User: The target is DmpM, the stimulatory component of phenol 2-monooxygenase from Pseudomonas sp. The site mixes greasy side chains with acidic ones and exposed backbone. How can a binder cover the nonpolar parts while satisfying polar groups that would otherwise bond to water?

Target sequence: SSLVYIAFQDNDNARYVVEAIIQDNPHAVVQHHPAMIRIEAEKRLEIRRETVEENLGRAWDVQEMLVDVITIGGNVDEDDDRFVLEWKN

Starting minibinder, 68 residues: MTLAEVILSLYQKNQKNPKKQKFLVELLKGKIKNGYFTDEEVQNVFSFFAKVGKEEALEELKEEYAKQ

This is the structural model for those sequences.
């Protein structure tokens, strides 16, 4: 499978990040479960600091989102501006 | 990559940023506290910090695990 995924604890902070992911990744599928939000996409998910900050209305560090992350699937490419999950053969 | 592997990878990538490395150690402690790692994943985390010679971080992580 070429799916990448990330799952968050369902809380207020996580919902701002999830909203930003949906905005920046129109191909992503969001699945709501009890206490958890799972996001999947073919090949690539990109989480952009700028979009999250816009939604939160304040400065935000990309690595902060990991506090609310339960599980990840994919290869991670991260810098100060974005967190990317990629499928690699 | 597992979540533990992702966090360790980010720790290693941030060799020149002690504030981010400290944050990542606190993050690992939180995942251990909340039970998000299997015992095997925790042992892999311990082995990583022992290998890179970060004894203070290793002791903090072991202390957190011992509370479980």
């Amino acid at each position: 499978s070429s799916l990448v995924y990330i799952a968050f604890q369902d809380n207020d902070n996580a919902r701002y990040v999830v909203e930003a992911i949906i905005q920046d990744n129109p191909h992503a599928v969001v699945q709501h479960h009890p206490a958890m939000i799972r996001i999947e996409a073919e090949k690539r998910l990109e989480i952009r600091r700028e979009t999250v900050e816009e939604n939160l209305g304040r400065a935000w560090d990309v690595q902060e989102m990991l506090v609310d992350v339960i599980t990840i699937g994919g290869n991670v490419d991260e810098d100060d501006d974005r967190f990317v999950l990629e499928w690699k053969n | 990559m597992t979540l533990a592997e992702v966090i360790l990878s980010l720790y290693q990538k941030n060799q020149k940023n002690p504030k981010k490395q400290k944050f990542l150690v606190e993050l690992l402690k939180g995942k251990i506290k909340n039970g998000y790692f299997t015992d095997e994943e925790v042992q892999n985390v311990f082995s990583f910090f022992a290998k890179v010679g970060k004894e203070e971080a290793l002791e903090e992580l072991k202390e957190e695990y011992a509370k479980q």

Expert: We can compare each candidate with the current lead, the best design up to that point. All the structures and binding effects here are computed, not measured.

User: What does M1Q+K31M do?

Expert: Predicted affinity falls sharply. Lys31, in binder helix 2, hydrogen-bonds to the backbone of target Leu66, Val67 and Val69, which methionine's side chain cannot do. Binder Tyr36 also loses target Ile70. Although binder Gln1 gains a bond to the backbone of target Val76, the missing lysine probably outweighs it.

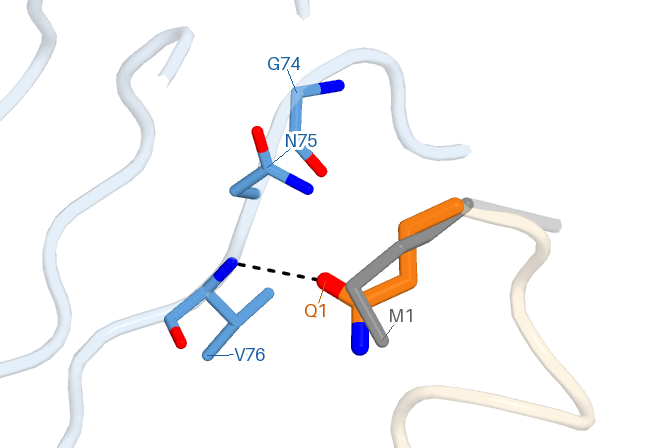
M1Q beside target Gly74, Asn75 and Val76, with the old side chain gray, the new one orange and target residues blue. Each close-up shows one of several predicted models, with close polar atoms joined by dashes; the discussion ignores those that don't recur across predictions.

User: And M1Q+I7L+F23Y?

Expert: Predicted affinity holds steady, so the start remains the current lead. Binder Gln1 bonds to the target backbone at Gly74 and Val76, and binder Leu7 reaches target Leu66. Binder Tyr23 keeps phenylalanine's packing against target Gln63 and Val67 while adding a backbone bond. New hydrogen bonds may only repay the cost of displacing water.

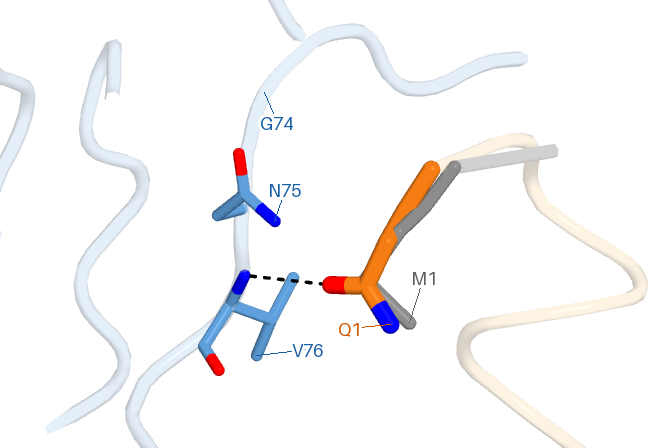
M1Q with target Gly74, Asn75 and Val76.

User: How does K20R+L27V+L61A fare?

Expert: Predicted affinity rises, making this the current lead. In binder helix 2, Arg20 forms salt bridges with target Asp61 and Asp80, where lysine reaches only Asp80. The smaller Val27 keeps target Leu66 but gives up Val67, while binder Phe23 and Leu24 gain target Glu64 and Gln63, respectively. Binder position 61 lies outside the interface. The helix may sit better, but no single change can take the credit.

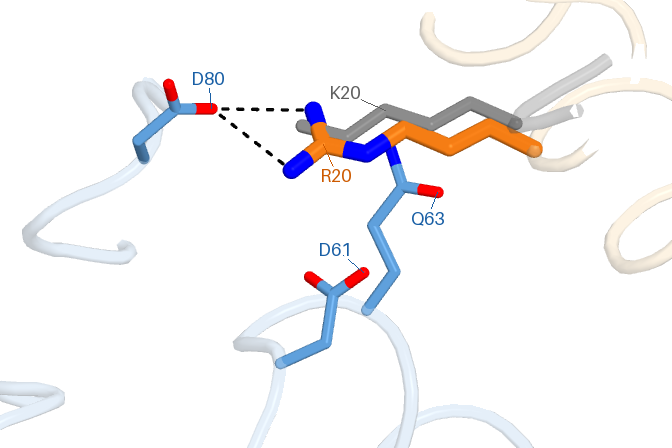
K20R with target Asp61, Gln63 and Asp80.

User: What about K13N+F23S?

Expert: There is a large fall in predicted affinity. Lys13, in binder helix 1, holds both the carboxylate and the backbone of target Glu78, and binder Phe23 covers target Gln63, Glu64 and Val67. Neither short polar replacement keeps a stable contact, and either loss could dominate.

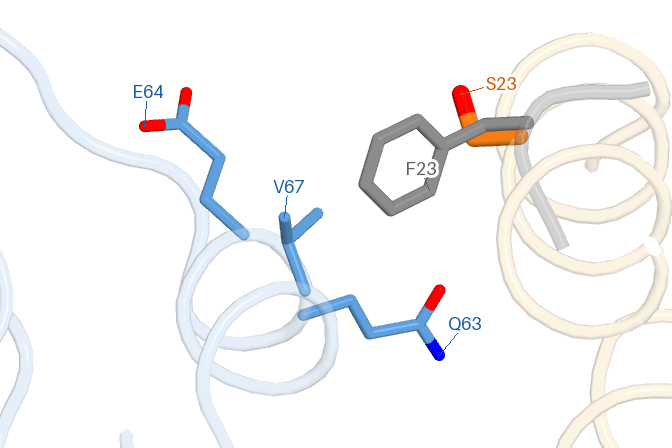
F23S with target Gln63, Glu64 and Val67.

User: What happens with R20G+Y36Q?

Expert: Predicted affinity barely moves, and neither change is kept. Glycine removes the salt bridges to target Asp61 and Asp80. In the binder's loop, Gln36 only grazes target Gln9 and Ile70, where tyrosine rests on both and bonds to Gln9. These contacts may be dispensable, or the changes may offset each other.

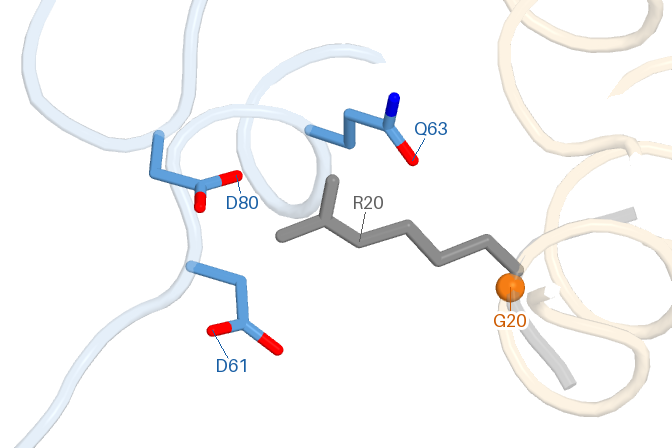
R20G with target Asp61, Gln63 and Asp80.

User: And E26N+V42T+K67A?

Expert: This candidate leaves predicted affinity about level, so the current lead stays. The positions lie in binder helices 2, 3 and 4, and none engages the target before or after.

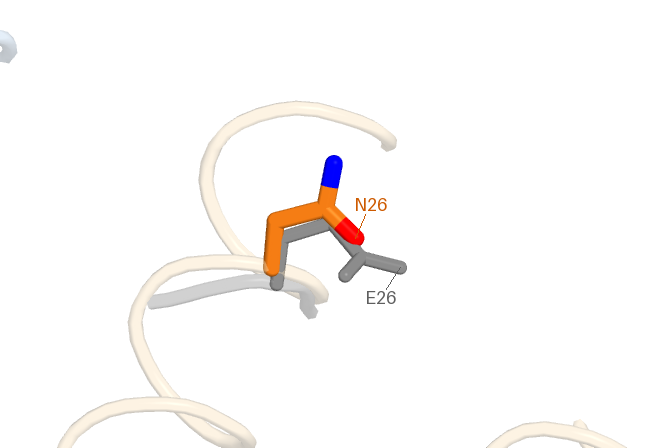
E26N, with no target residue near enough to draw.

User: What comes of T2I+N14L+L24E?

Expert: Predicted affinity falls steeply, and the binder cannot be placed reliably, so its new contacts are unknown. In the current lead, loop residues Thr2 and Asn14 merely brush the target, while Leu24 lies against target Gln63. Glutamate might be unwelcome near this acidic surface, but that is conjecture.

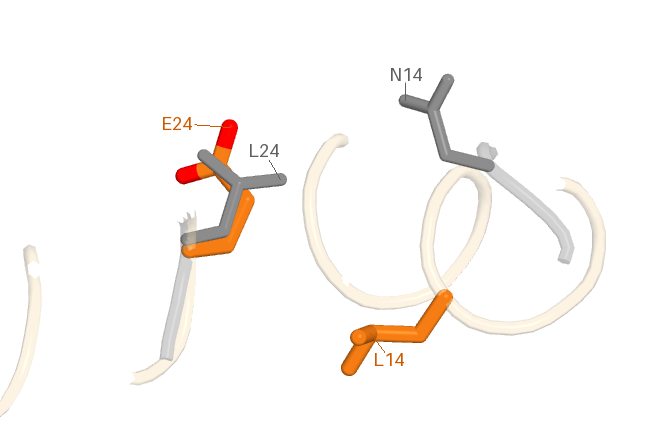
L24E and N14L, with the old binder laid onto the new pose and no target residue near enough to draw.

User: What does V6L do alone?

Expert: Predicted affinity is essentially unchanged, and valine stays. In binder helix 1, Leu6 extends valine's contact with target Val76 to Ile72 and Phe83. However, binder Leu3 loses target Ile72 and binder Leu24 loses target Gln63, so the added bulk seems to redistribute packing.

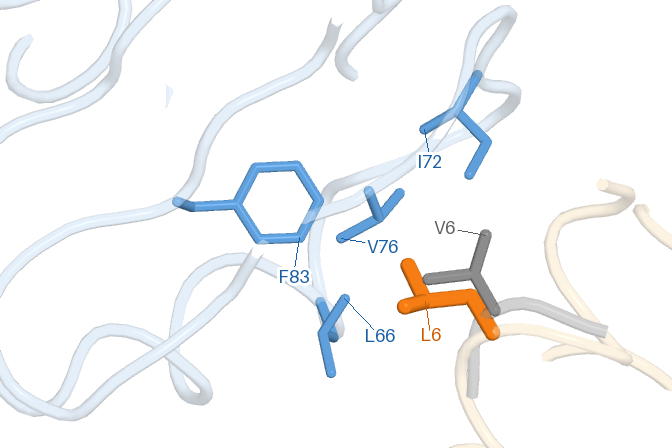
V6L among target Leu66, Ile72, Val76 and Phe83.

User: And T2I+V6Y+L24S?

Expert: Predicted affinity falls a long way, despite several new contacts. Binder Ile2 meets target Ile72, and binder Tyr6 spans target Leu66, Val76 and Phe83 and bonds to Glu78. Yet binder Leu10 no longer rests on that glutamate, binder Lys13 loses its bond to the glutamate's backbone, and binder Ser24 lets go of target Gln63. The ring may displace helix 1, though losing Leu24 could also matter.

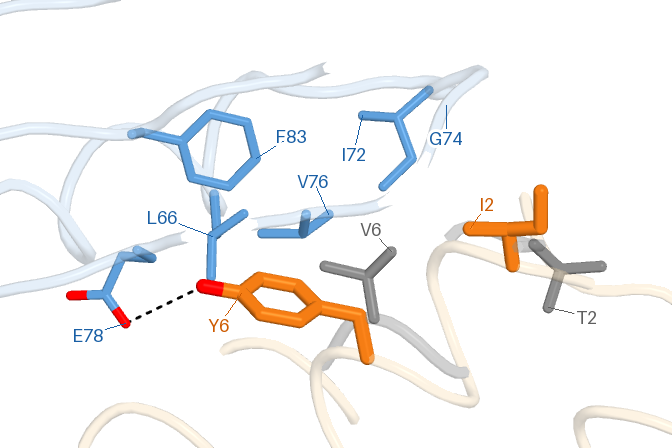
V6Y and T2I with target Leu66, Ile72, Gly74, Val76, Glu78 and Phe83.

User: How about D39Y+V45I+S47D?

Expert: No real shift appears in predicted affinity, and the changes are set aside. All sit in binder helix 3, without lasting target contact in either form. Elsewhere, binder Met1 gains target Asn75 and Val76 while binder Leu3 loses target Ile72.

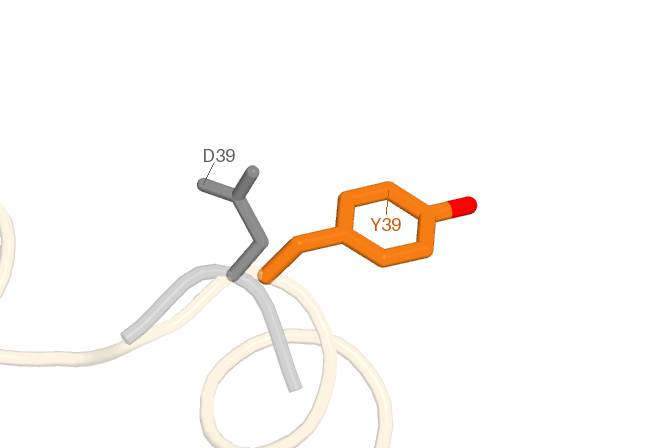
D39Y, with no target residue within drawing range.

User: What does K31N do?

Expert: It makes predicted affinity fall. Binder Asn31 only skims target Val69, and lysine's bonds to the backbone of target Leu66, Val67 and Val69 disappear. Asparagine can donate hydrogen bonds, but probably lacks the reach and charge that suit carbonyls at the end of a target helix. This also supports suspecting K31M in the earlier candidate.

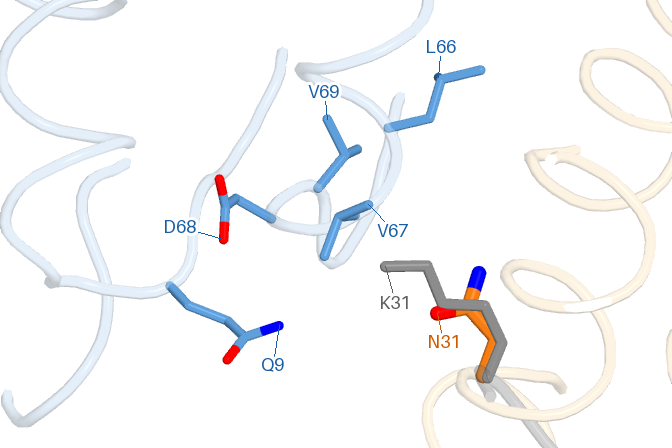
K31N with target Gln9, Leu66, Val67, Asp68 and Val69.

User: And V27M?

Expert: Predicted affinity falls. Both side chains touch target Leu66, but with methionine, binder Leu10 loses target Glu78, binder Lys13 loses its backbone bond there, and binder Leu3 leaves target Ile72. New contacts from binder Met1 and Leu10 apparently do not compensate. A longer side chain may shift the binder, which fits valine replacing leucine in the current lead.

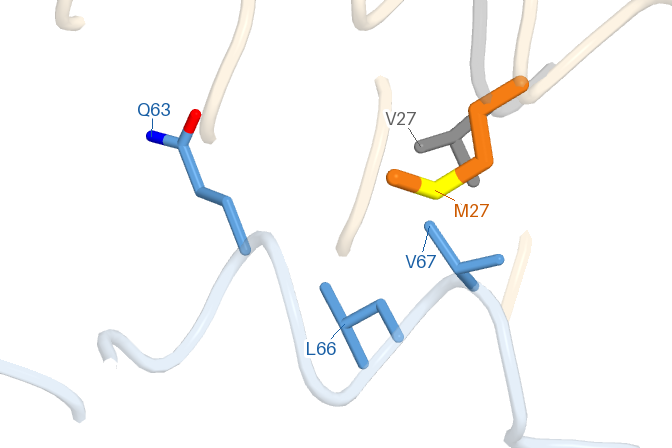
V27M with target Gln63, Leu66 and Val67.

User: Where does I7L+R20K+L24Y land?

Expert: Predicted affinity stays about the same, so the current lead stands. Binder Leu7 settles on target Leu66 as binder Val27 leaves it. Binder Lys20 keeps target Asp80 but not Asp61, and binder Tyr24 preserves leucine's contact with target Gln63. Position 24 thus appears to accept a ring, at least in this combination.

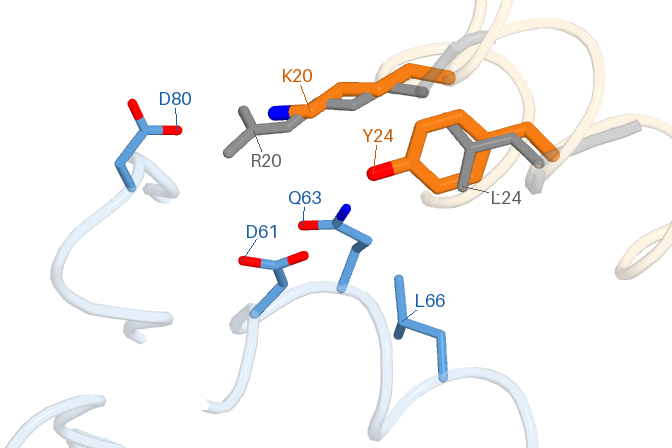
R20K and L24Y with target Asp61, Gln63, Leu66 and Asp80.

User: What about L8M+E56K?

Expert: Predicted affinity rises slightly, and both changes are carried forward. Neither position, in binder helices 1 and 4, has a steady target contact before or after, so contacts do not explain it. A more positive binder might suit the acidic site.

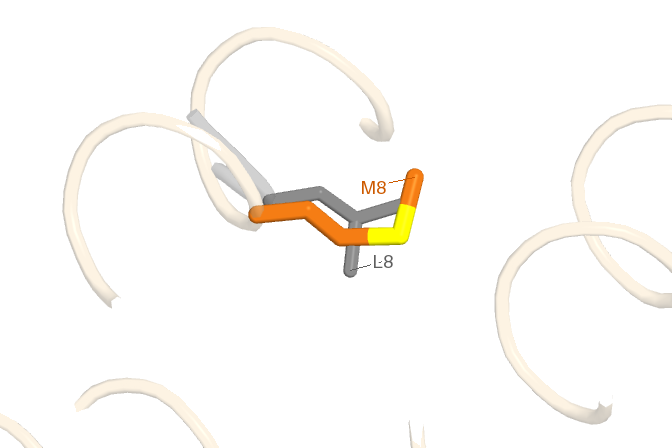
L8M, with no target residue close enough to show.

User: And Y36I?

Expert: Predicted affinity rises, and this candidate becomes the current lead. Just before the change, binder Tyr36 rests on and hydrogen-bonds to target Gln9. Ile36 instead sits against target Ile70. A compact, branched hydrocarbon plausibly fits that nonpolar strand residue well enough to outweigh the lost bond.

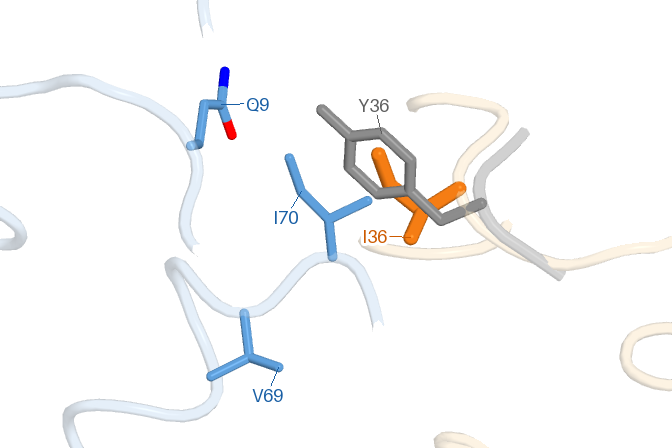
Y36I with target Gln9, Val69 and Ile70.

User: Which design is best overall, and what does this target want?

Expert: The best carries L8M+K20R+L27V+Y36I+E56K+L61A. Its predicted affinity is far above the start's, and its interface is modelled with confidence.

Final sequence: MTLAEVIMSLYQKNQKNPKRQKFLVEVLKGKIKNGIFTDEEVQNVFSFFAKVGKEKALEEAKEEYAKQ

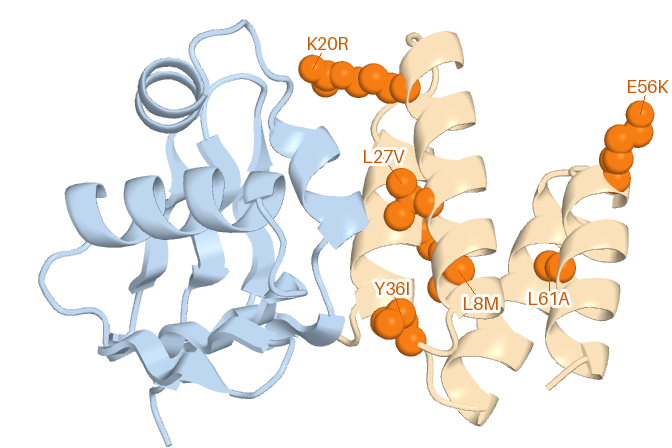
The final complex, with the target pale blue, the binder pale orange and side chains that differ from the start as orange spheres.

The predictions favor a nonpolar face on binder helices 1 and 2, flanked by long, positive side chains. Single changes give the clearest support for Lys31 against the target backbone, a compact Val27 on target Leu66, and Ile36 on target Ile70.

Binder Lys13 at target Glu78 and an aromatic residue at position 23 also look valuable, although they are only removed together. Binder Leu3, Val6, Leu10 and Leu24 complete the packing. Binder Arg20 pairs with target Asp61 and Asp80, but seems replaceable.

The predictions disfavor methionine at binder position 27 and trading Lys31 for the neutral residues tried. Less certainly, because the changes come in groups, they disfavor tyrosine at 6, short polar residues at 13 and 23, and serine or glutamate at 24. Extra contacts bring no predicted gain in several candidates, so judge each by what it displaces as well as what it adds.